Designing a nanobody against a plasmid maintenance system killer protein

The target was the plasmid maintenance system killer protein of Posidoniimonas corsicana.

Target sequence: MEVRHVDSDLEDAERNPEYRGALDRKRLRDFRKVMNVLRQVSNETELLRFRSLNYERLKGKRKHEHSVRTNKQWRLIFEIEKRGGPNNNVLVIKGIEDYH

Starting nanobody, numbered sequentially along the chain: EVQLVESGGGLVEAGGSLRLSCVASGLTLYSSESAWFRQVPGQEREFVSHIRRGDDYTYYADSVKGRFTISRDNAKNAMYLQMNELKPDDTAVYYCAARLPGSGFNVRDAGGAFWGQGTQVTVSS

Predicted starting complex, target first:
């Protein structure tokens, strides 16, 4: 899917091989693996095939937000921008947060 | 030393408008991930709006989208929050925040940010 980063530090973490930021090497590796999957799928429902990602929609005030696990402790939060067809949606990456 | 100073808060009737300002020193807002947050006493600090470093890409919380506009004036090293169609639920202390490059990974969590002291916005019905 097409990806847009809200946060420039996350875009740098994904795309810059010389990244020197707040994500340590393990979290950076896990983040980049998840981003590779997100860029390769045609739509968000395909994420359900990746059971380790534990793709889910958040609840309550956050019901417009979606998550996938980067590991057991951390999850990636994104929104989905509709563009007129199921394969034209854009993932808007908001950040990485502690699962608990 | 980094300082962020908010201004422009006050009392306004529902449906009215306010413009908040945040003037920075000790860092350059154009090179920072800059945001507005708000807090009601007894509640967690809430993300309001974000303007990305190095460009004019903006992002808004759903509760303010279409009513609030964030902007930056690089010559003045300032950012602004234009708040239109104000509601009683917008009553809060508003904070500006700026994050240096590489210091974060979540727009909703301003960990590692510099913060202003806040400006009170009160919306009466």
């Amino acid at each position: 899917m097409e990806v847009r980063h809200v946060d420039s530090d996350l875009e740098d973490a994904e795309r810059n091989p010389e990244y020197r930021g707040a994500l340590d090497r393990k979290r950076l590796r896990d983040f980049r693996k998840v981003m590779n999957v997100l860029r390769q799928v045609s739509n968000e429902t395909e994420l359900l095939r990746f059971r380790s990602l534990n793709y889910e929609r958040l609840k309550g005030k956050r019901k417009h937000e979606h998550s996938v696990r980067t590991n057991k402790q951390w999850r990636l939060i994104f929104e989905i921008e509709k563009r007129g067809g199921p394969n034209n949606n854009v993932l808007v990456i908001k950040g990485i947060e502690d699962y608990h | 030393e980094v300082q962020l100073v908010e201004s422009g808060g006050g009392l306004v009737e529902a449906g009215g408008s306010l413009r908040l300002s945040c003037v920075a020193s000790g860092l350059t807002l154009y090179s920072s991930e800059s945001a507005w947050f708000r807090q009601v006493p007894g509640q967690e600090r809430e993300f309001v709006s974000h303007i990305r470093r190095g460009d004019d890409y903006t992002y808004y919380a759903d509760s303010v989208k279409g009513r609030f506009t964030i902007s930056r004036d690089n010559a003045k090293n300032a950012m602004y929050l234009q708040m239109n169609e104000l509601k009683p639920d917008d009553t809060a202390v508003y904070y500006c925040a700026a994050r240096l490059p590489g210091s974060g990974f979540n727009v909703r969590d301003a960990g590692g940010a510099f913060w202003g002291q806040g400006t009170q916005v009160t919306v009466s019905s």

All structures and outcomes below were predicted by computation, and none was verified by measurement.

1. The starting nanobody served as the first template and received three mutations: Arg53 to Met, Tyr59 to Glu and Phe105 to Tyr. Arg53 had formed a salt bridge with target Asp9, Tyr59 had hydrogen-bonded to target Glu79 and Lys94, and Phe105 had nestled among target residues including Leu10, Leu23, Trp74 and Ile96. Under these mutations, predicted affinity moved sharply downward. No reliable binding pose emerged. Possible causes included the lost salt bridge, repulsion from Glu79 and a hydroxyl in a largely hydrophobic pocket.

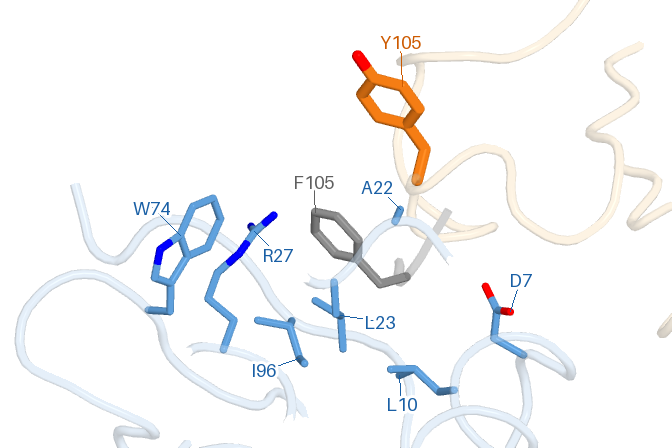
Phe105 to Tyr, overlaid on the template pose near target Leu10, Leu23 and Trp74, with the old side chain gray, the new one orange and target residues blue. In every panel, a dashed line is a polar contact in that particular model; the text counts only contacts that most of the models share.

2. This design changed Glu33 to His, Gly104 to Lys and Asn106 to Tyr. Glu33 had hydrogen-bonded to target Ser8 and the Gly104 backbone to target Asp9, while Asn106 had rested against target Gly95 and Ile96. Computed affinity decreased greatly relative to the template. The binder could not be placed with confidence, perhaps because two larger side chains crowded its CDR3 loop.

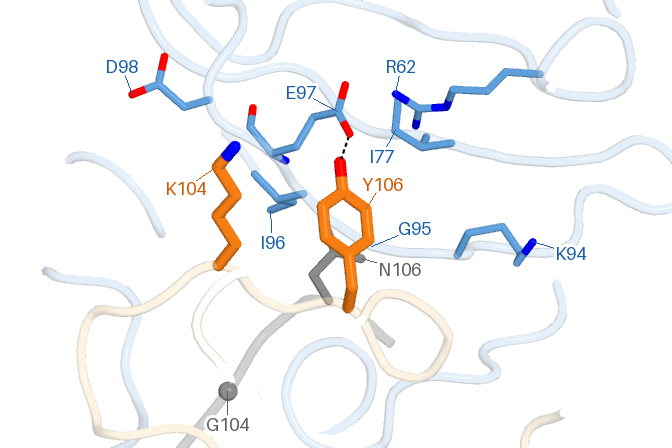
Asn106 to Tyr and Gly104 to Lys, with target Gly95, Ile96 and Glu97.

3. Gly104 to Asn was paired with Val107 to Tyr. The glycine had bonded to target Asp9, and Val107 had touched target Val6, Asp7 and Lys94, pairing backbones with the last. Modelled target engagement was much reduced, with no convincing pose. An aromatic ring may have been too bulky where the two backbones met.

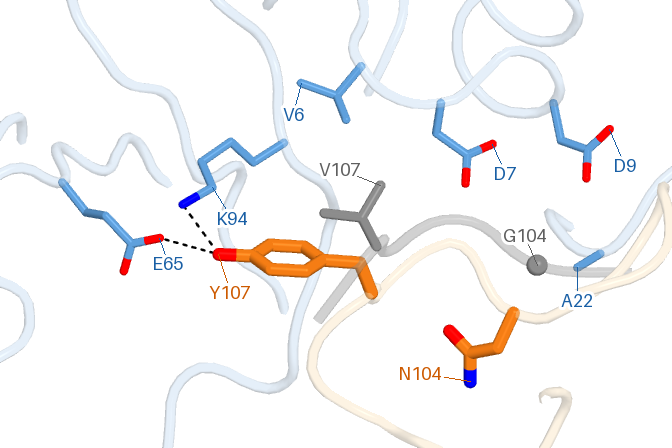
Val107 to Tyr and Gly104 to Asn, with target Val6, Asp9 and Lys94.

4. Three CDR3 mutations came together: Arg99 to His, Ser103 to Ala and Arg108 to Asn. Arg99 had formed salt bridges with target Asp7 and Asp9, and the Ser103 backbone had bonded to Asp9. Arg108 had paired with target Glu65 but lay near the target's positive Arg62 and Lys94. Predicted affinity moved upward, and this design became the template. His99 hydrogen-bonded to Asp7, Ala103 kept the backbone bond, and Asn108 bonded to Glu65 and Lys94. Relief of repulsion plausibly outweighed the lost salt bridges, although no mutation was tested alone.

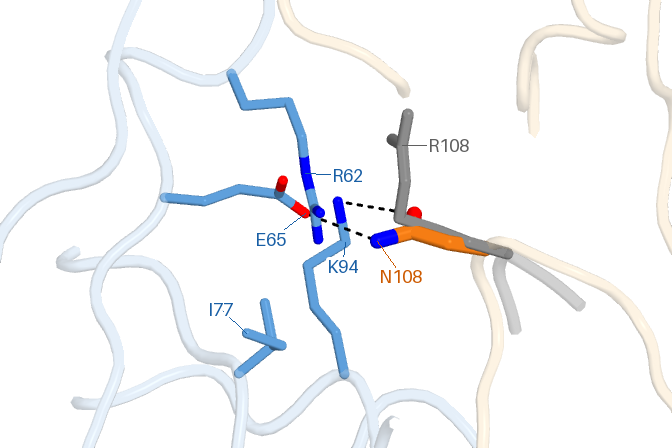
Arg108 to Asn, with target Arg62, Glu65 and Lys94.

5. The next mutations were Val107 to Ile and Asn108 to Arg. Val107 had lain against target Val6 and Lys94, and Asn108 had bonded to target Glu65 and Lys94. Expected affinity fell far below the template's. Ile107 kept the valine's contacts, whereas Arg108 lost both hydrogen bonds and pressed against target Arg62, suggesting charge repulsion as one cause.

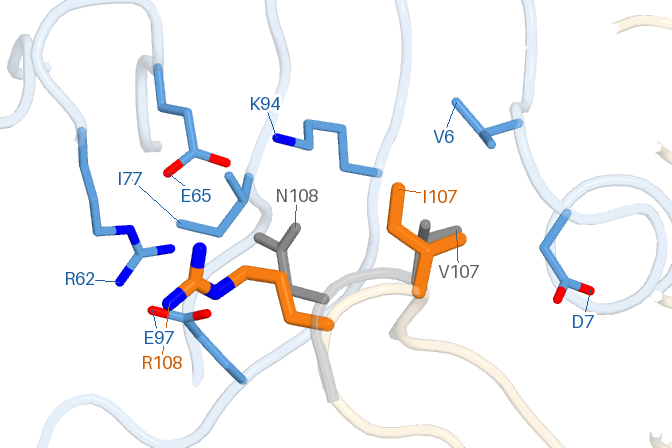
Asn108 to Arg and Val107 to Ile, with target Val6, Arg62, Glu65 and Lys94.

6. His50 to Tyr accompanied Gly102 to Trp. His50 had hydrogen-bonded to the backbone of target Val6, and Gly102 had used its own backbone to bond to target Asp9 and Ala22. The predicted effect on engagement was a large reduction. No dependable pose was found; either larger ring could have obstructed these close approaches.

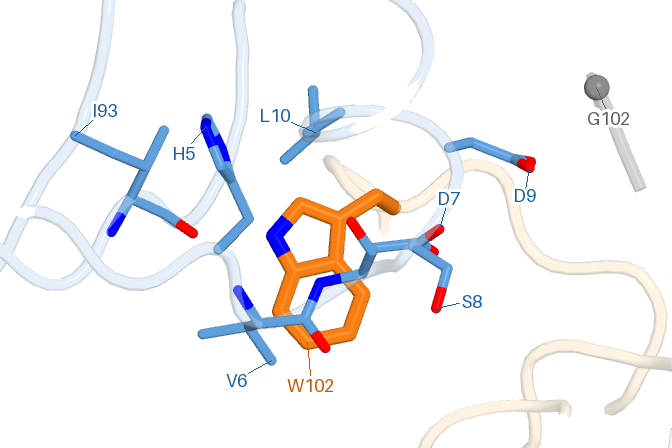
Gly102 to Trp on the template pose, with target Asp7, Asp9 and Leu10.

7. This design carried Arg52 to Lys and Gly102 to Asp. Arg52 had hydrogen-bonded to target His5 and Ser8 and formed a salt bridge with target Glu11; Gly102 had bonded to target Asp9 and Ala22. Modelled affinity moved steeply downward, and the pose was uncertain. Lysine probably could not reproduce arginine's spread of hydrogen bonds, and the new aspartate may have been repelled by Asp9.

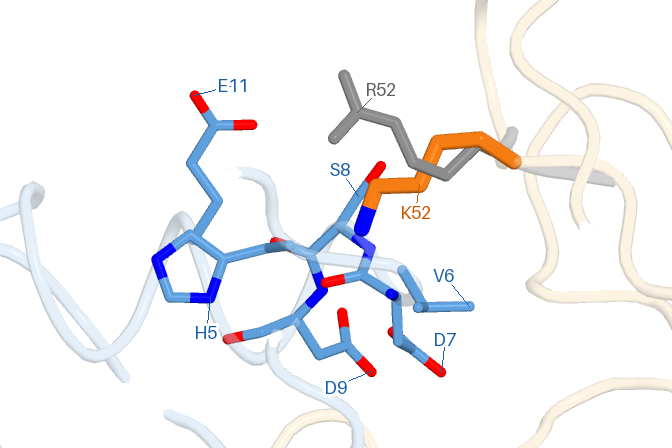
Arg52 to Lys on the template pose, with target His5, Ser8 and Glu11.

8. Pro101 to Tyr was combined with Gly104 to Ser. Pro101 had only grazed target Asp9, to which the Gly104 backbone had bonded. Predicted affinity decreased greatly, with no well-defined complex. Since proline restricts a backbone and glycine permits unusual turns, either replacement might have changed the loop's shape.

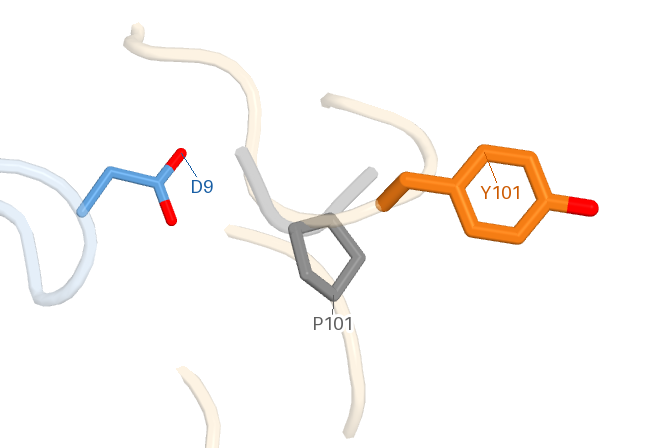
Pro101 to Tyr on the template pose, with target Asp9.

9. The mutations here were Leu100 to Ala and Asn108 to Tyr. Leu100 had scarcely reached target Asp9, while Asn108 had bonded to target Glu65 and Lys94. Computed engagement was much weaker than the template's. Tyr108 kept both bonds and added packing against target Arg62 and Lys94, while binder Glu33 and Arg52 lost some contacts with target Ser8. These mixed changes did not clearly explain the decline.

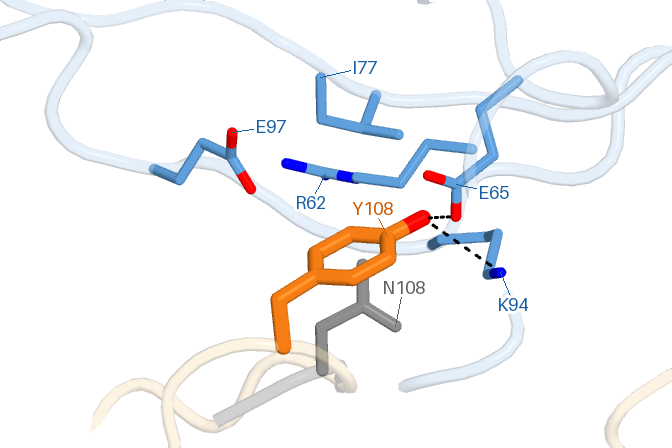
Asn108 to Tyr, with target Arg62, Glu65 and Lys94.

10. This design changed His99 to Lys, Phe105 to Ser and Val107 to Gln. His99 had bonded to target Asp7, Phe105 had covered target Ala22 and Leu23, and Val107 had contacted target Val6 and Lys94. Under these mutations, expected affinity dropped sharply. The binder had no reliable placement, plausibly because two hydrophobic contact residues had become polar.

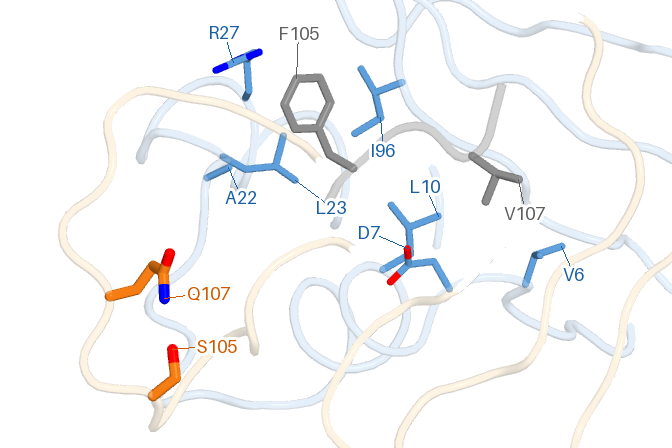
Val107 to Gln and Phe105 to Ser on the template pose, with target Val6, Ala22 and Leu23.

11. Tyr57 to Arg joined Gly102 to His and Gly104 to Asp. Tyr57 had leaned on target Arg4, and both glycine backbones had bonded to target Asp9. Predicted affinity was far lower than the template's, and no trustworthy pose resulted. Like charges beside Arg4 and Asp9 may have contributed, as may the loss of both glycines.

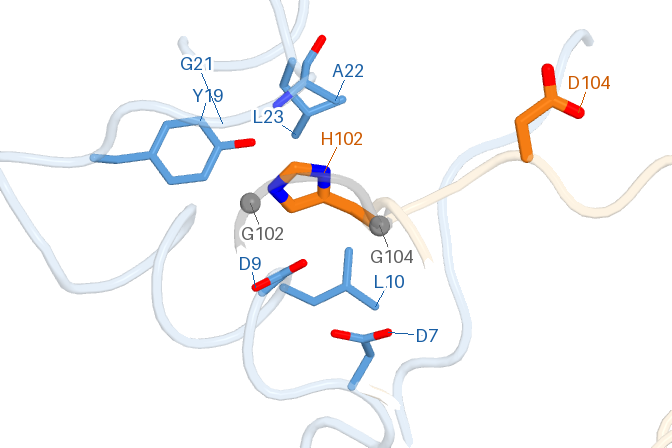
Gly102 to His and Gly104 to Asp on the template pose, with target Asp9 and Ala22.

12. The binder received Tyr57 to Asn, Tyr59 to Ser and Asn106 to Ile. The tyrosines had together covered target Arg4, Val6 and Val92, with Tyr59 also bonding to target Glu79; Asn106 had touched target Gly95 and Ile96. Modelled engagement was greatly reduced, leaving the pose unresolved. Small polar side chains probably could not replace the packing surface of two rings.

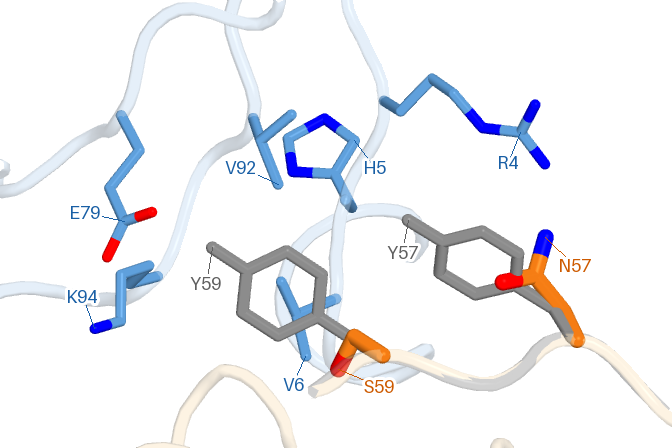
Tyr59 to Ser and Tyr57 to Asn on the template pose, with target Arg4, Val6, Glu79 and Val92.

13. Arg52 to Asp and Tyr57 to His both altered CDR2. Arg52 had contacted target residues His5 through Ser8 as well as Glu11, and Tyr57 had rested on target Arg4. Computed affinity moved far downward, without a credible pose. A short acidic side chain at position 52 would likely have forfeited that network and faced a like charge in Glu11.

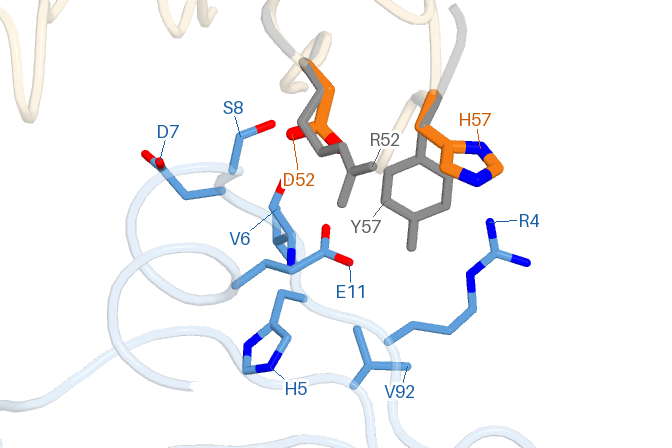
Arg52 to Asp and Tyr57 to His on the template pose, with target Arg4, Ser8 and Glu11.

14. Leu100 to Arg was paired with Asp109 to Lys. Leu100 had only brushed target Asp9, and Asp109 had made no lasting contact with the target. Predicted affinity increased, and this design became the template. Arg100 still hardly reached Asp9 and Lys109 found no steady partner, so contacts did not explain the gain. Added positive charge may have suited the target's acidic residues at longer range.

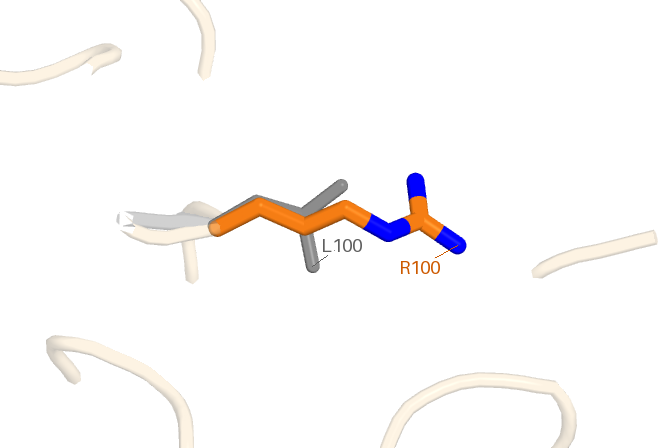
Leu100 to Arg, with no target residue near enough to be drawn.

15. This design carried Tyr57 to Trp and Asn106 to Leu. Tyr57 had lain against target Arg4, and in this template Asn106 had lightly touched the target strand from Lys94 to Glu97. Expected engagement was much reduced. Trp57 reached target Arg4 and Val6, but Leu106 made little contact, and binder Phe105 and Val107 lost their backbone bonds to target Ile96 and Lys94. Loosened backbone pairing probably outweighed the extra packing.

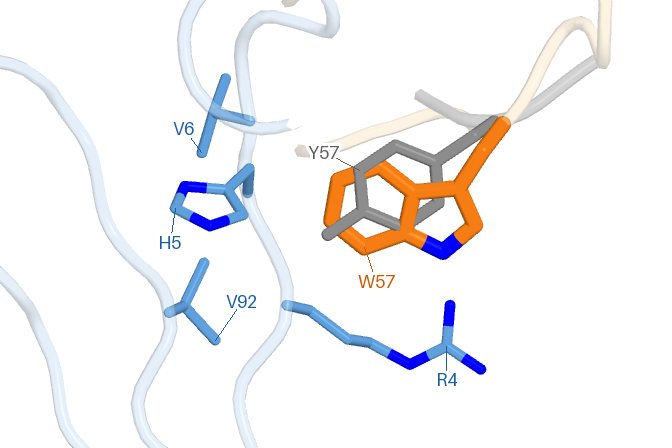
Tyr57 to Trp, with target Arg4 and Val6.

16. The mutations were Arg52 to Gln, Tyr57 to Trp and Val107 to Pro. Arg52 had formed a salt bridge with target Glu11, Tyr57 had touched target Arg4, and Val107 had paired backbones with target Lys94. Predicted affinity fell steeply, and no pose could be assigned confidently. Glutamine's lack of charge and proline's lack of a backbone amide hydrogen were both plausible causes.

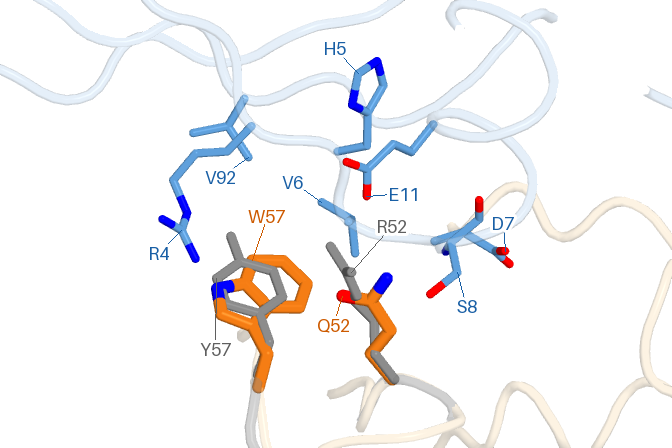
Arg52 to Gln and Tyr57 to Trp on the template pose, with target Arg4, Ser8 and Glu11.

17. Tyr30 to Gly in CDR1 accompanied Gly111 to Glu in CDR3. Neither original residue had touched the target consistently. Computed affinity increased relative to the template, which this design replaced. The new residues made no steady contacts either, so the interface offered no direct explanation, although altered loop flexibility was possible.

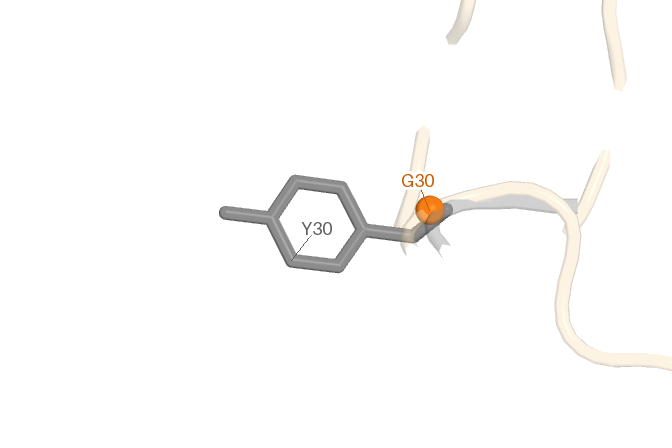
Tyr30 to Gly, with no target residue within drawing distance.

18. His99 to Arg, Arg100 to Leu and Asn108 to Arg restored three starting residues. His99 had bonded to target Asp7, Arg100 had grazed target Asp9, and Asn108 had bonded to target Glu65 and Lys94. The modelled effect on engagement was a large loss. Salt bridges to Asp7, Asp9 and Glu65 returned, but Arg108 again sat near target Arg62 and Lys94. As in design 5, repulsion there was a likely contributor.

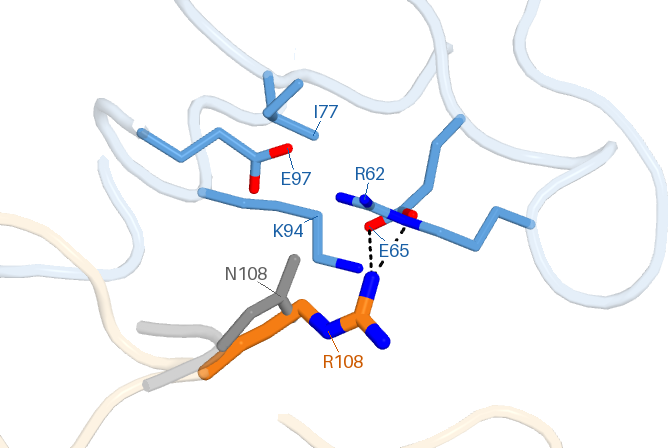
Asn108 to Arg, with target Arg62, Glu65 and Lys94.

19. This design combined Tyr59 to Phe with Gly102 to Ala. Tyr59 had touched target Val6 and Val92 and hydrogen-bonded to target Glu79, while Gly102 had bonded to target Asp9 and Ala22. Predicted affinity moved sharply downward. Phe59 still met both valines but lost the Glu79 bond, and Ala102 lost both backbone bonds. Removing one hydroxyl and adding one methyl group apparently sufficed to upset a close polar fit, though their effects could not be separated.

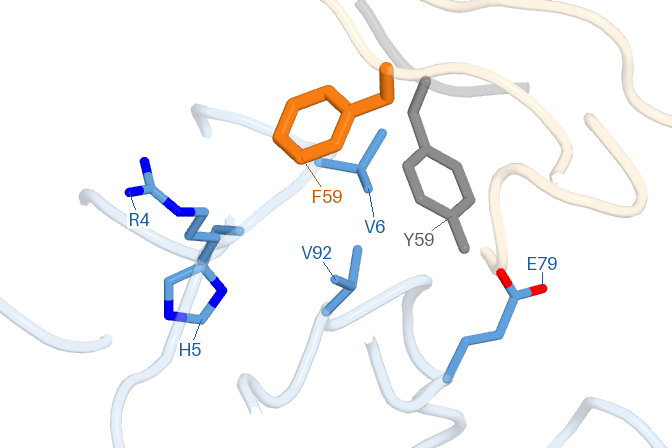
Tyr59 to Phe, with target Val6, Glu79 and Val92.

The best overall was design 17, predicted to bind far better than the starting nanobody, with a confidently modelled interface. It carried Tyr30 to Gly, Arg99 to His, Leu100 to Arg, Ser103 to Ala, Arg108 to Asn, Asp109 to Lys and Gly111 to Glu.

Final sequence: EVQLVESGGGLVEAGGSLRLSCVASGLTLGSSESAWFRQVPGQEREFVSHIRRGDDYTYYADSVKGRFTISRDNAKNAMYLQMNELKPDDTAVYYCAAHRPGAGFNVNKAEGAFWGQGTQVTVSS

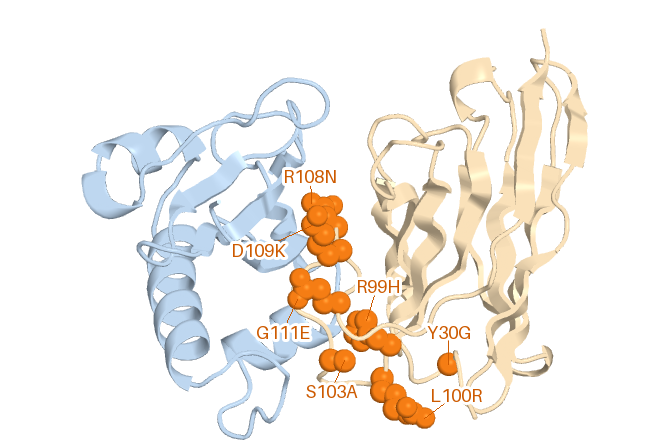
The final complex, with the target pale blue, the binder pale orange and side chains that differ from the start as orange spheres.

The predictions favored a binder that gripped the target's Arg4 to Glu11 segment and paired backbones with its Lys94 to Ile96 strand. In CDR2, that meant His50 and Arg52 for hydrogen bonding, positive Arg52 and Arg53 opposite target Glu11 and Asp9, and tyrosines at 57 and 59 for packing, the latter offering its hydroxyl to target Glu79. In CDR3, it meant His99 beside target Asp7, glycines at 102 and 104 around target Asp9, hydrophobic Phe105 and Val107 flanking Asn106, and a small, neutral hydrogen-bonding residue at 108.

The predictions disfavored designs that replaced those glycines, exchanged Arg52, made positions 105 and 107 polar, or put arginine or tyrosine at 108. Because mutations always came in groups, these preferences remained inferences. The favored designs preserved the backbone hydrogen bonds, met the target's mixed charges at Arg62, Glu65 and Lys94 with asparagine, and made their further changes at positions with little direct contact.